# Substitutions in a nanobody modelled against a restriction endonuclease

Target, a restriction endonuclease from the Bacteroidota/Chlorobiota group: MRLFEKPIIVEIPTKKIYLAKEFANAVVKTVNYNDCDQYKRTKIENDHFISKLGEEAVYLVFSKYTTDIIKPDYTIYVGDYKSWSPDLTINKIPLAVKTQKTSASKKYGLSWTFQFSIARKDPLLLQPEQWVCFVECDDLNNFLSKVFPPVQIKQLQFREPVLQYLKGKKKVIYYSDLKNCVEGIQ

Starting nanobody: QVQLVETGGGLVQAGGSLRLSCAASGNTSGINAMGWYRQAPGKQRELVAAIAYRGGTYYADSVQGRFTISRDNAKNAVYLQMNSLTPEDTAVYFCNAGSLIIVGGVVPGGYWGQGTQVTVSS

Predicted starting complex, target first:
Amino acid sequence: MRLFEKPIIVEIPTKKIYLAKEFANAVVKTVNYNDCDQYKRTKIENDHFISKLGEEAVYLVFSKYTTDIIKPDYTIYVGDYKSWSPDLTINKIPLAVKTQKTSASKKYGLSWTFQFSIARKDPLLLQPEQWVCFVECDDLNNFLSKVFPPVQIKQLQFREPVLQYLKGKKKVIYYSDLKNCVEGIQ
Amino acid sequence: QVQLVETGGGLVQAGGSLRLSCAASGNTSGINAMGWYRQAPGKQRELVAAIAYRGGTYYADSVQGRFTISRDNAKNAVYLQMNSLTPEDTAVYFCNAGSLIIVGGVVPGGYWGQGTQVTVSS
Repeated sequence: MRLFEKPIIVEIPTKKIYLAKEFANAVVKTVNYNDCDQYKRTKIENDHFISKLGEEAVYLVFSKYTTDIIKPDYTIYVGDYKSWSPDLTINKIPLAVKTQKTSASKKYGLSWTFQFSIARKDPLLLQPEQWVCFVECDDLNNFLSKVFPPVQIKQLQFREPVLQYLKGKKKVIYYSDLKNCVEGIQ
Repeated sequence: QVQLVETGGGLVQAGGSLRLSCAASGNTSGINAMGWYRQAPGKQRELVAAIAYRGGTYYADSVQGRFTISRDNAKNAVYLQMNSLTPEDTAVYFCNAGSLIIVGGVVPGGYWGQGTQVTVSS
């Protein structure tokens, strides 16, 4: 899975930005939200948009190293279930993708969250051999995306979130704990 | 086949400015990202600045706010305006062109110039 040892920056093709926007809009329309304000709907839509851009960035990077790669999945899944398909498949190996936008990293530090509540836990937390690829997507710079080298879950230091309202709901990977694994530093 | 030609290096006093230019020629249809790397004696080559076809830019922290990258897509040329130069900026500066940008490395299929010396005296 480690086909590159240092971060790679990629420009997302304009047609993929459009597709990701259409996907995010479609997802928001199919989710059963209570009468929430427009702000909450816009935030959920933007989160899906940024997540899909991260998948496209990782796909574009890995496509330089291998032709045995499955495209990002634009399927809309119904109900409480997440997609049963991996975010990407590279050389027949599943790869999860976690993306943070730069506007968030400037406020809270570069970090990535995993669902961790009593009702809902990210299945990756129980899969130490699974691969994950972290992305910073610069929503302030034409979505220029920094793709970090992939790592296995067992290599991660999961921490409690600094933001109090996320405690008991999320686990966090901070870039400061990840740096040596993903910057080509020994 | 792509050839990269760098110009604009030289000797400058600390606090001064230089402008580097790089033009690509040949079959440029696969070029999306262009940028500048530098290598000081005894150090690894490092990314300084890069610019994508649609104008997205990246800067190393050490040059943010002092250096400005720009490109002319019609000429397949990239420019680096270097202001407030310090002796730590002394290096050989290399132009790179390819489809992706690597921090501190090379993506397969990329092209390199021969480099231009920048020397900043104290």

The site comprised the target's strand from Ile8 to Val10, its flanking loops, a helical face bearing Val61, Lys64 and Tyr65, and the region from Asn141 to Lys146. The binder's CDR3 lay along the strand and against the helix, while its CDR2 met Glu11 and Asn141. Residues are numbered sequentially along each chain, without an antibody numbering scheme.

All structures and outcomes were computed, and none was confirmed by experiment. Each trial altered the best design so far, termed the incumbent, and was compared with it.

## 1. I102S

The I102S substitution in CDR3 enhanced predicted binding. Ile102 had only grazed the target's Ile8, and serine made similarly faint contact with Pro7, while the binder's Val107 ceased to pack against target Lys64. These contacts did not explain the gain. The variant became the incumbent.

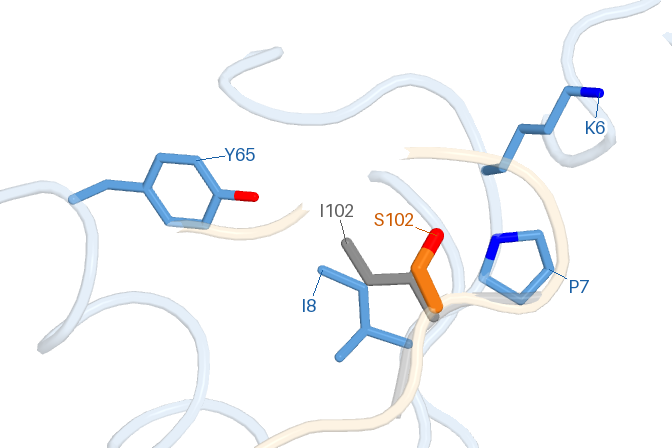
I102S near target Lys6, Pro7, Ile8 and Tyr65, with the old side chain gray, the new one orange and target residues blue. These views use one predicted model apiece and draw its polar contacts as dashes; only those that persist from model to model count as bonds in the text.

## 2. V103F

Checked in silico, V103F in CDR3 left binding about level. Both residues packed against the target's Pro7 and formed a main-chain hydrogen bond with it, and the larger ring also reached target Ile9 and Lys146. The broader contact brought no evident advantage, and valine was retained.

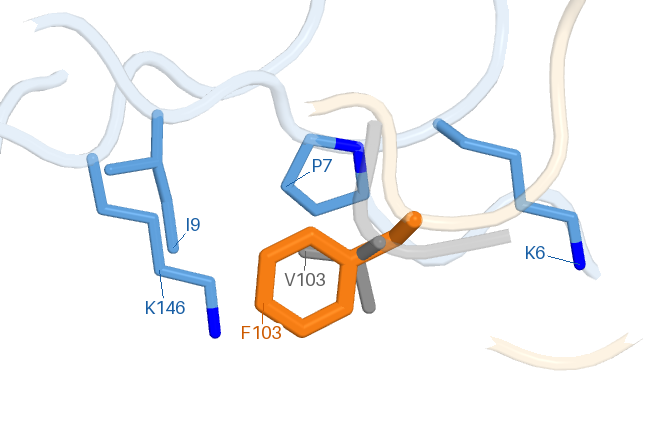
V103F beside target Lys6, Pro7, Ile9 and Lys146.

## 3. N32Y

For N32Y in CDR1, the predicted effect on binding was negative. Asparagine and tyrosine each made only marginal contact with the target's Glu11, which left the decline without a clear structural cause. Asn32 stayed.

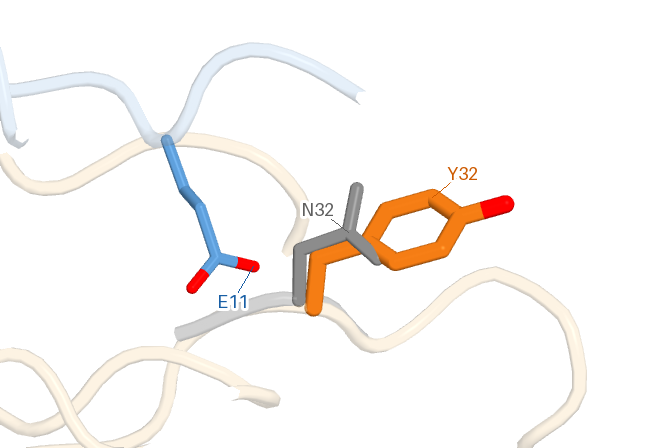
N32Y and target Glu11.

## 4. S99L

Carrying S99L in CDR3, the binder was predicted to bind far worse than the incumbent. Ser99 had formed a hydrogen bond with the target's Lys64, whereas the variant could not be placed reliably on the target. Leucine has no hydroxyl to accept a bond from lysine, and its bulk may have compounded the loss. The substitution was discarded.

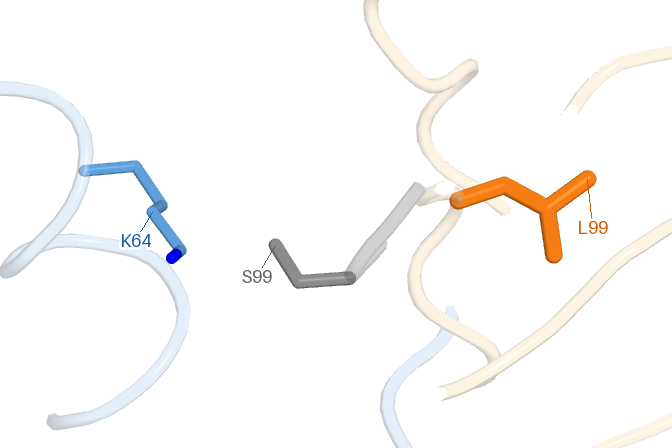
S99L near target Lys64, superposed on the incumbent's pose.

## 5. A52K

The A52K substitution in CDR2 greatly diminished predicted binding and was rejected. Ala52 had rested against the target's Glu11, and with lysine no dependable complex emerged. Although lysine is complementary in charge to glutamate, a space suited to a methyl group probably could not hold so long a side chain.

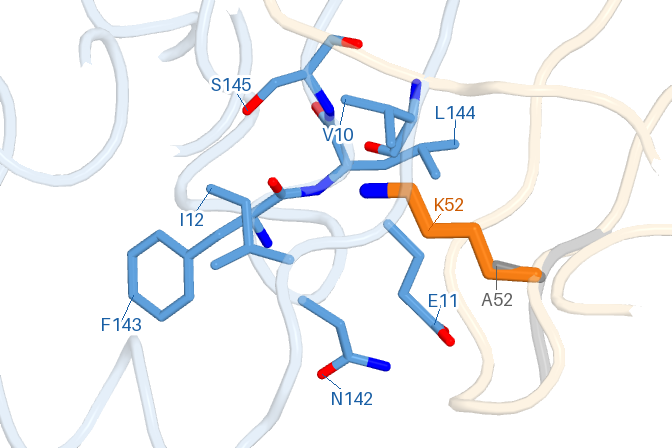
A52K among target Val10, Glu11, Ile12 and Leu144, overlaid on the incumbent's pose.

## 6. G104Y

In the calculations, G104Y in CDR3 was a large step down. Gly104 had scarcely met the target's Lys6, and tyrosine packed against it, so contact alone could not account for the result. The loop may have needed backbone angles that glycine adopts more easily than other residues. Glycine was kept.

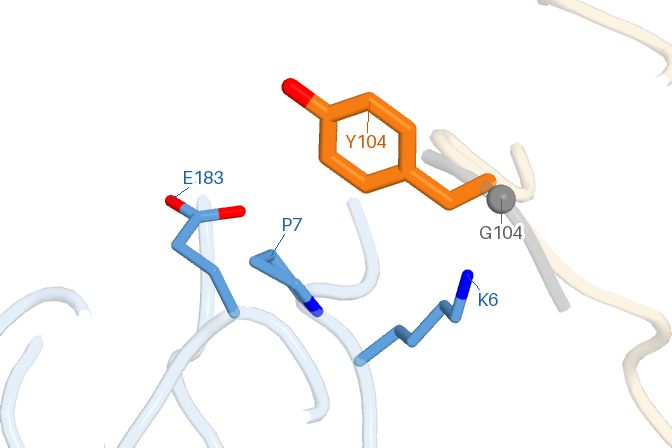
G104Y with target Lys6, Pro7 and Glu183.

## 7. I101N

The computed binding outlook for I101N in CDR3 was strongly negative. Ile101 had packed against the target's Ile9 and paired with it through a main-chain hydrogen bond, but the variant had no well-defined binding mode. Asparagine offers the same backbone groups, which suggested that isoleucine's nonpolar, β-branched side chain helped hold the pairing in place. The incumbent stood.

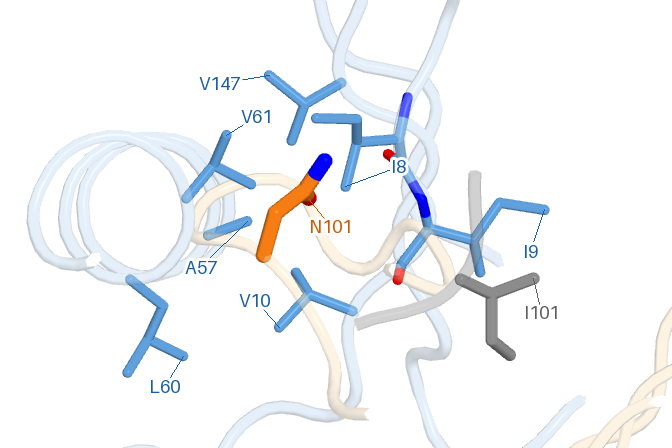
I101N near target Ile8, Ile9 and Val10, shown on the incumbent's pose.

## 8. R54M

With R54M in CDR2, the binder was expected to bind much more weakly. Arg54 had formed a salt bridge with the target's Glu11, hydrogen bonds to Thr14 and the Ile12 backbone, and main-chain hydrogen bonds to Glu11 and Asn142. It had also packed against Glu11 and Thr14.

Methionine preserved only the packing and main-chain bond at Glu11. A long, flexible side chain was apparently insufficient without the charge and hydrogen-bond donors of the guanidinium group, and arginine remained.

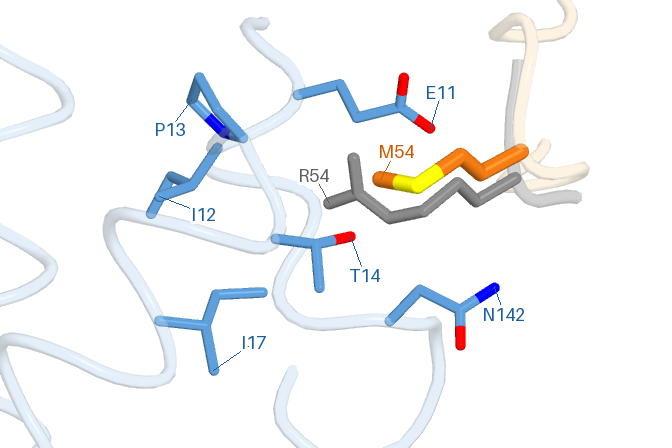
R54M beside target Glu11, Ile12, Thr14 and Asn142.

## 9. T57H and I101S

Combining T57H in CDR2 with I101S in CDR3 sharply reduced predicted binding. Thr57 had bonded through its backbone to the target's Asn141, and Ile101 had lain along target Ile9; the variant's position was uncertain. A polar residue at 101 recalled trial 7, although histidine could also have contributed. Neither was adopted.

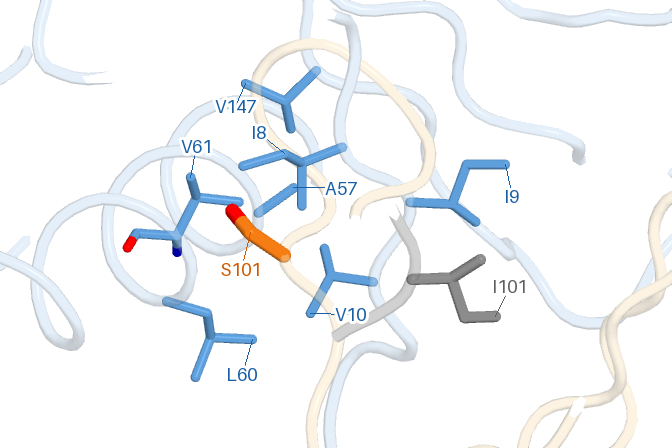
I101S near target Ile8, Ile9 and Val10, superposed on the incumbent's pose.

## 10. G56T

Evaluated computationally, G56T in CDR2 was a severe setback. Gly56 had lightly touched the target's Asn141, Asn142 and Leu144, and with threonine the binder found no convincing placement. A branched side chain may have crowded these residues or strained the loop, so sparse contact did not necessarily mean free space. Glycine stayed.

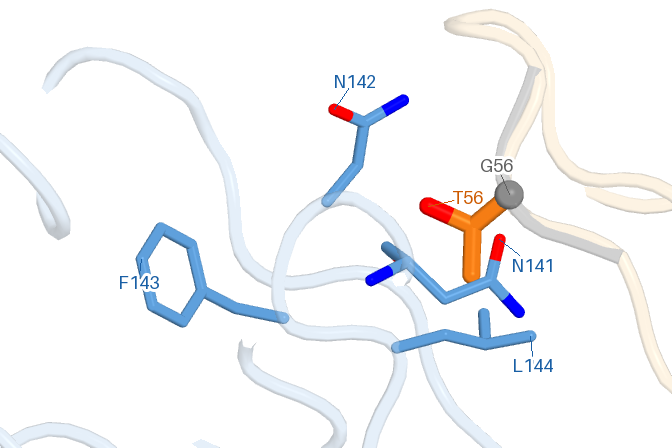
G56T against target Asn141 to Leu144, overlaid on the incumbent's pose.

## 11. G56D and I101L

For G56D in CDR2 together with I101L in CDR3, the binding forecast was markedly unfavorable. The earlier contacts, of Gly56 near the target's Asn142 and of Ile101 with target Ile9, gave way to an unresolved pose. Aspartate added bulk and charge, while leucine remained nonpolar but shifted the branch point. Either could have been responsible, and both were dropped.

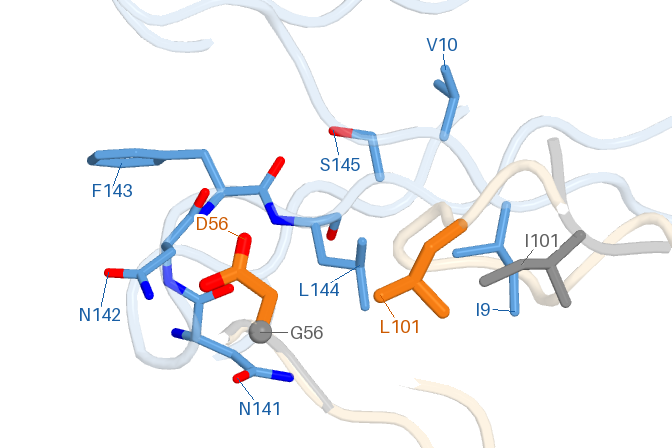
I101L and G56D with target Ile9, Val10, Asn142 and Leu144, shown on the incumbent's pose.

## 12. R54K and V107L

Bearing R54K in CDR2 and V107L in CDR3, the binder fell far below the incumbent in predicted binding. Lysine kept the hydrogen bonds of Arg54 but lost the salt bridge to the target's Glu11 and the packing on Thr14. Leu107 packed against target Ile8 as valine had. The contacts thus pointed to position 54, where arginine's shape may have mattered as well as its charge, but the substitutions were not tested separately. Neither was kept.

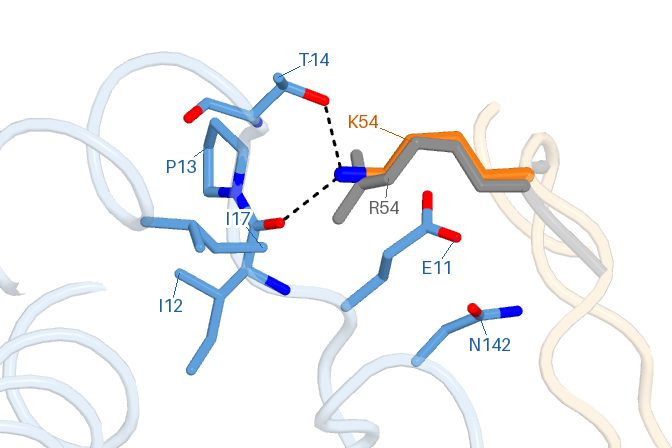
R54K beside target Glu11, Ile12, Thr14 and Asn142.

## 13. Y53S

The Y53S substitution in CDR2 strengthened predicted binding. Tyr53 had only brushed the target's Glu11, whereas serine formed hydrogen bonds to it through both backbone and side chain. The small hydroxyl-bearing residue plausibly approached the carboxylate more easily than the ring could. The binder's Pro108 also gained packing against target Lys64, and the variant became the incumbent.

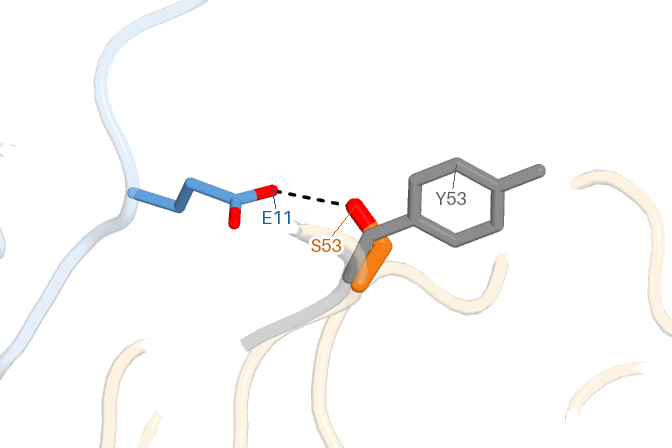
Y53S and target Glu11.

## 14. A52N and I101V

When modelled, A52N in CDR2 with I101V in CDR3 amounted to a major downgrade. Ala52 had packed against the target's Glu11 and Ile101 against target Ile9, but the variant yielded no trustworthy complex. Crowding at 52 would agree with trial 5, although shortening the side chain at 101 might also have hurt. The pair was set aside.

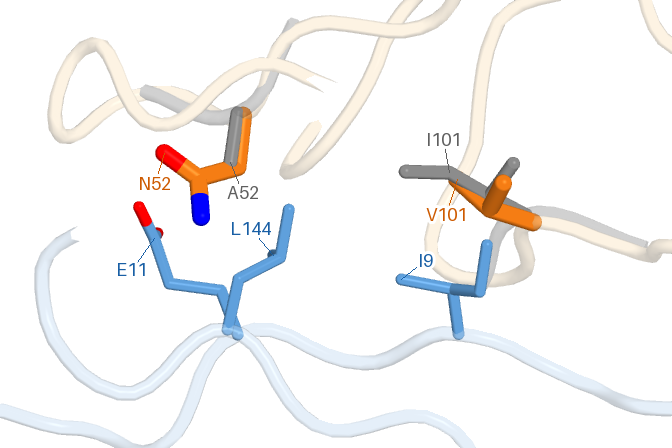
A52N and I101V with target Ile9, Glu11 and Leu144, superposed on the incumbent's pose.

## 15. G55R

The predicted outlook for binding with G55R in CDR2 was very poor. Gly55 had sat at the edge of contact with the target's Glu11, Asn141 and Asn142, and the arginine variant could not be positioned with confidence. As at 56, the loop seemed to need glycine's small size or backbone freedom, and the incumbent was unchanged.

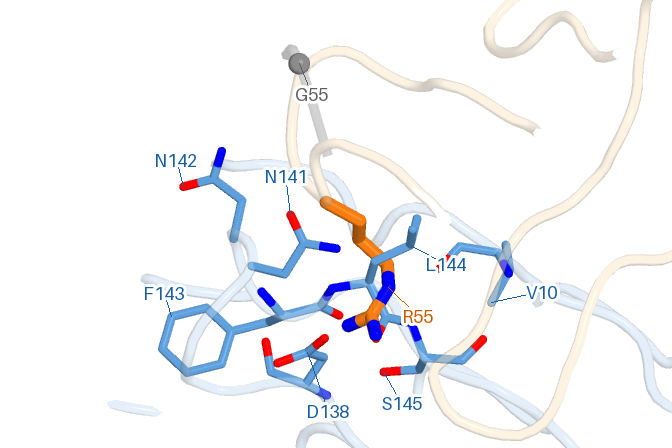
G55R near target Asp138, Asn141, Asn142 and Leu144, overlaid on the incumbent's pose.

## 16. S53Y and R54G

Carrying S53Y and R54G in CDR2, the binder was computed to bind far less well. These removed the serine hydroxyl and the arginine charge that had engaged the target's Glu11, and no reliable pose remained. Tyr53 had been compatible with a defined complex in earlier designs, so the loss of arginine was the likelier main cause. Both were rejected.

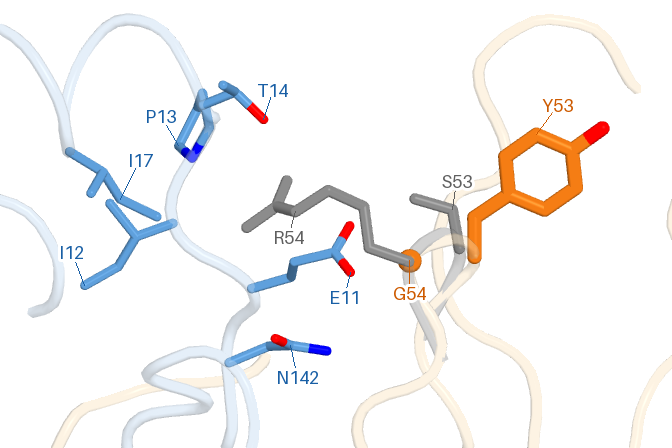
R54G and S53Y with target Glu11, Ile12, Thr14 and Asn142, shown on the incumbent's pose.

## 17. A33L and V103F

Pairing A33L in CDR1 with V103F in CDR3 improved predicted binding. Ala33 had made no consistent contact, whereas leucine reached the target's nonpolar Ile9 and Val10. Phe103 kept its contacts with target Pro7 and again extended to Ile9 and Lys146, while the binder's Ile101 gave up its packing on Ile9 but kept the main-chain bond.

Because V103F alone had been neutral, Leu33 was the more probable source of the gain, although it was never tested alone and the two may have cooperated. Both entered the incumbent.

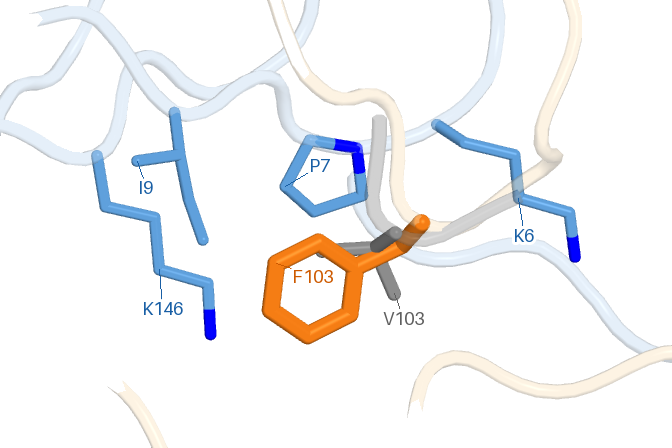
V103F beside target Lys6, Pro7, Ile9 and Lys146.

## 18. R54S

Assessed in silico, R54S in CDR2 weakened binding drastically. Arg54 had still supplied the salt bridge to the target's Glu11 and a hydrogen bond to the Ile12 backbone, and with serine the complex was poorly determined. A short, neutral side chain presumably could not replace these interactions, even with improvements elsewhere. Arginine was retained.

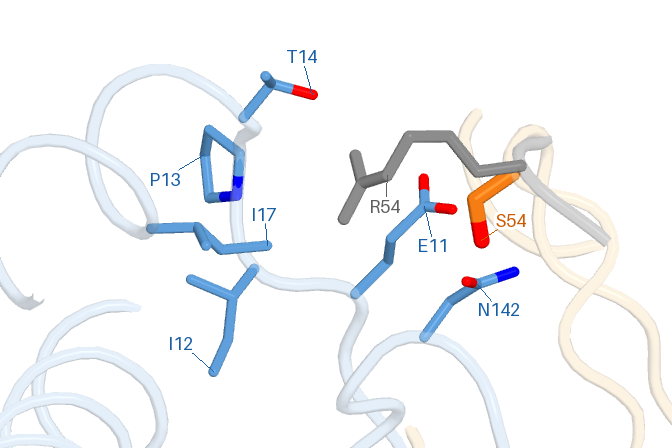
R54S near target Glu11, Ile12, Thr14 and Asn142, superposed on the incumbent's pose.

## The resulting design and the target's preferences

The best design carried A33L, Y53S, I102S and V103F. It had a confidently modelled interface and was predicted to bind far better than the starting nanobody.

Final sequence: QVQLVETGGGLVQAGGSLRLSCAASGNTSGINLMGWYRQAPGKQRELVAAIASRGGTYYADSVQGRFTISRDNAKNAVYLQMNSLTPEDTAVYFCNAGSLISFGGVVPGGYWGQGTQVTVSS

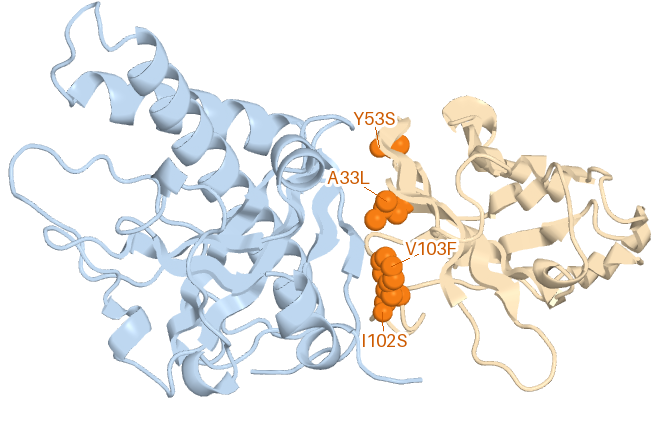
The whole final complex, with the target pale blue, the binder pale orange and side chains that differ from the start as orange spheres.

The predictions favored a polar cluster around the target's Glu11: arginine at binder position 54 for the salt bridge, serine at 53 for hydrogen bonding, and a small alanine at 52. Asn32 also bonded to Glu11 in the final model.

Along the target's strand, they favored nonpolar side chains and main-chain pairing. The binder's Leu33, Tyr58 and Phe103 covered Ile9, while Ile101 and Phe103 bonded to the backbone at Ile9 and Pro7, respectively. Binder Leu100 bridged target Ile8 and Val10 to Val61 and Lys64 of the helix, where Ser99 supplied a hydroxyl and Pro108 further packing. Serine was preferred to isoleucine at 102 for reasons that remained unclear.

The predictions argued against replacing Arg54 or Ile101, although several such variants carried a second substitution. They also disfavored larger residues at 32, 52 and 99, and the side chains tried in place of Gly55, Gly56 and Gly104, even though those glycines made little contact with the target.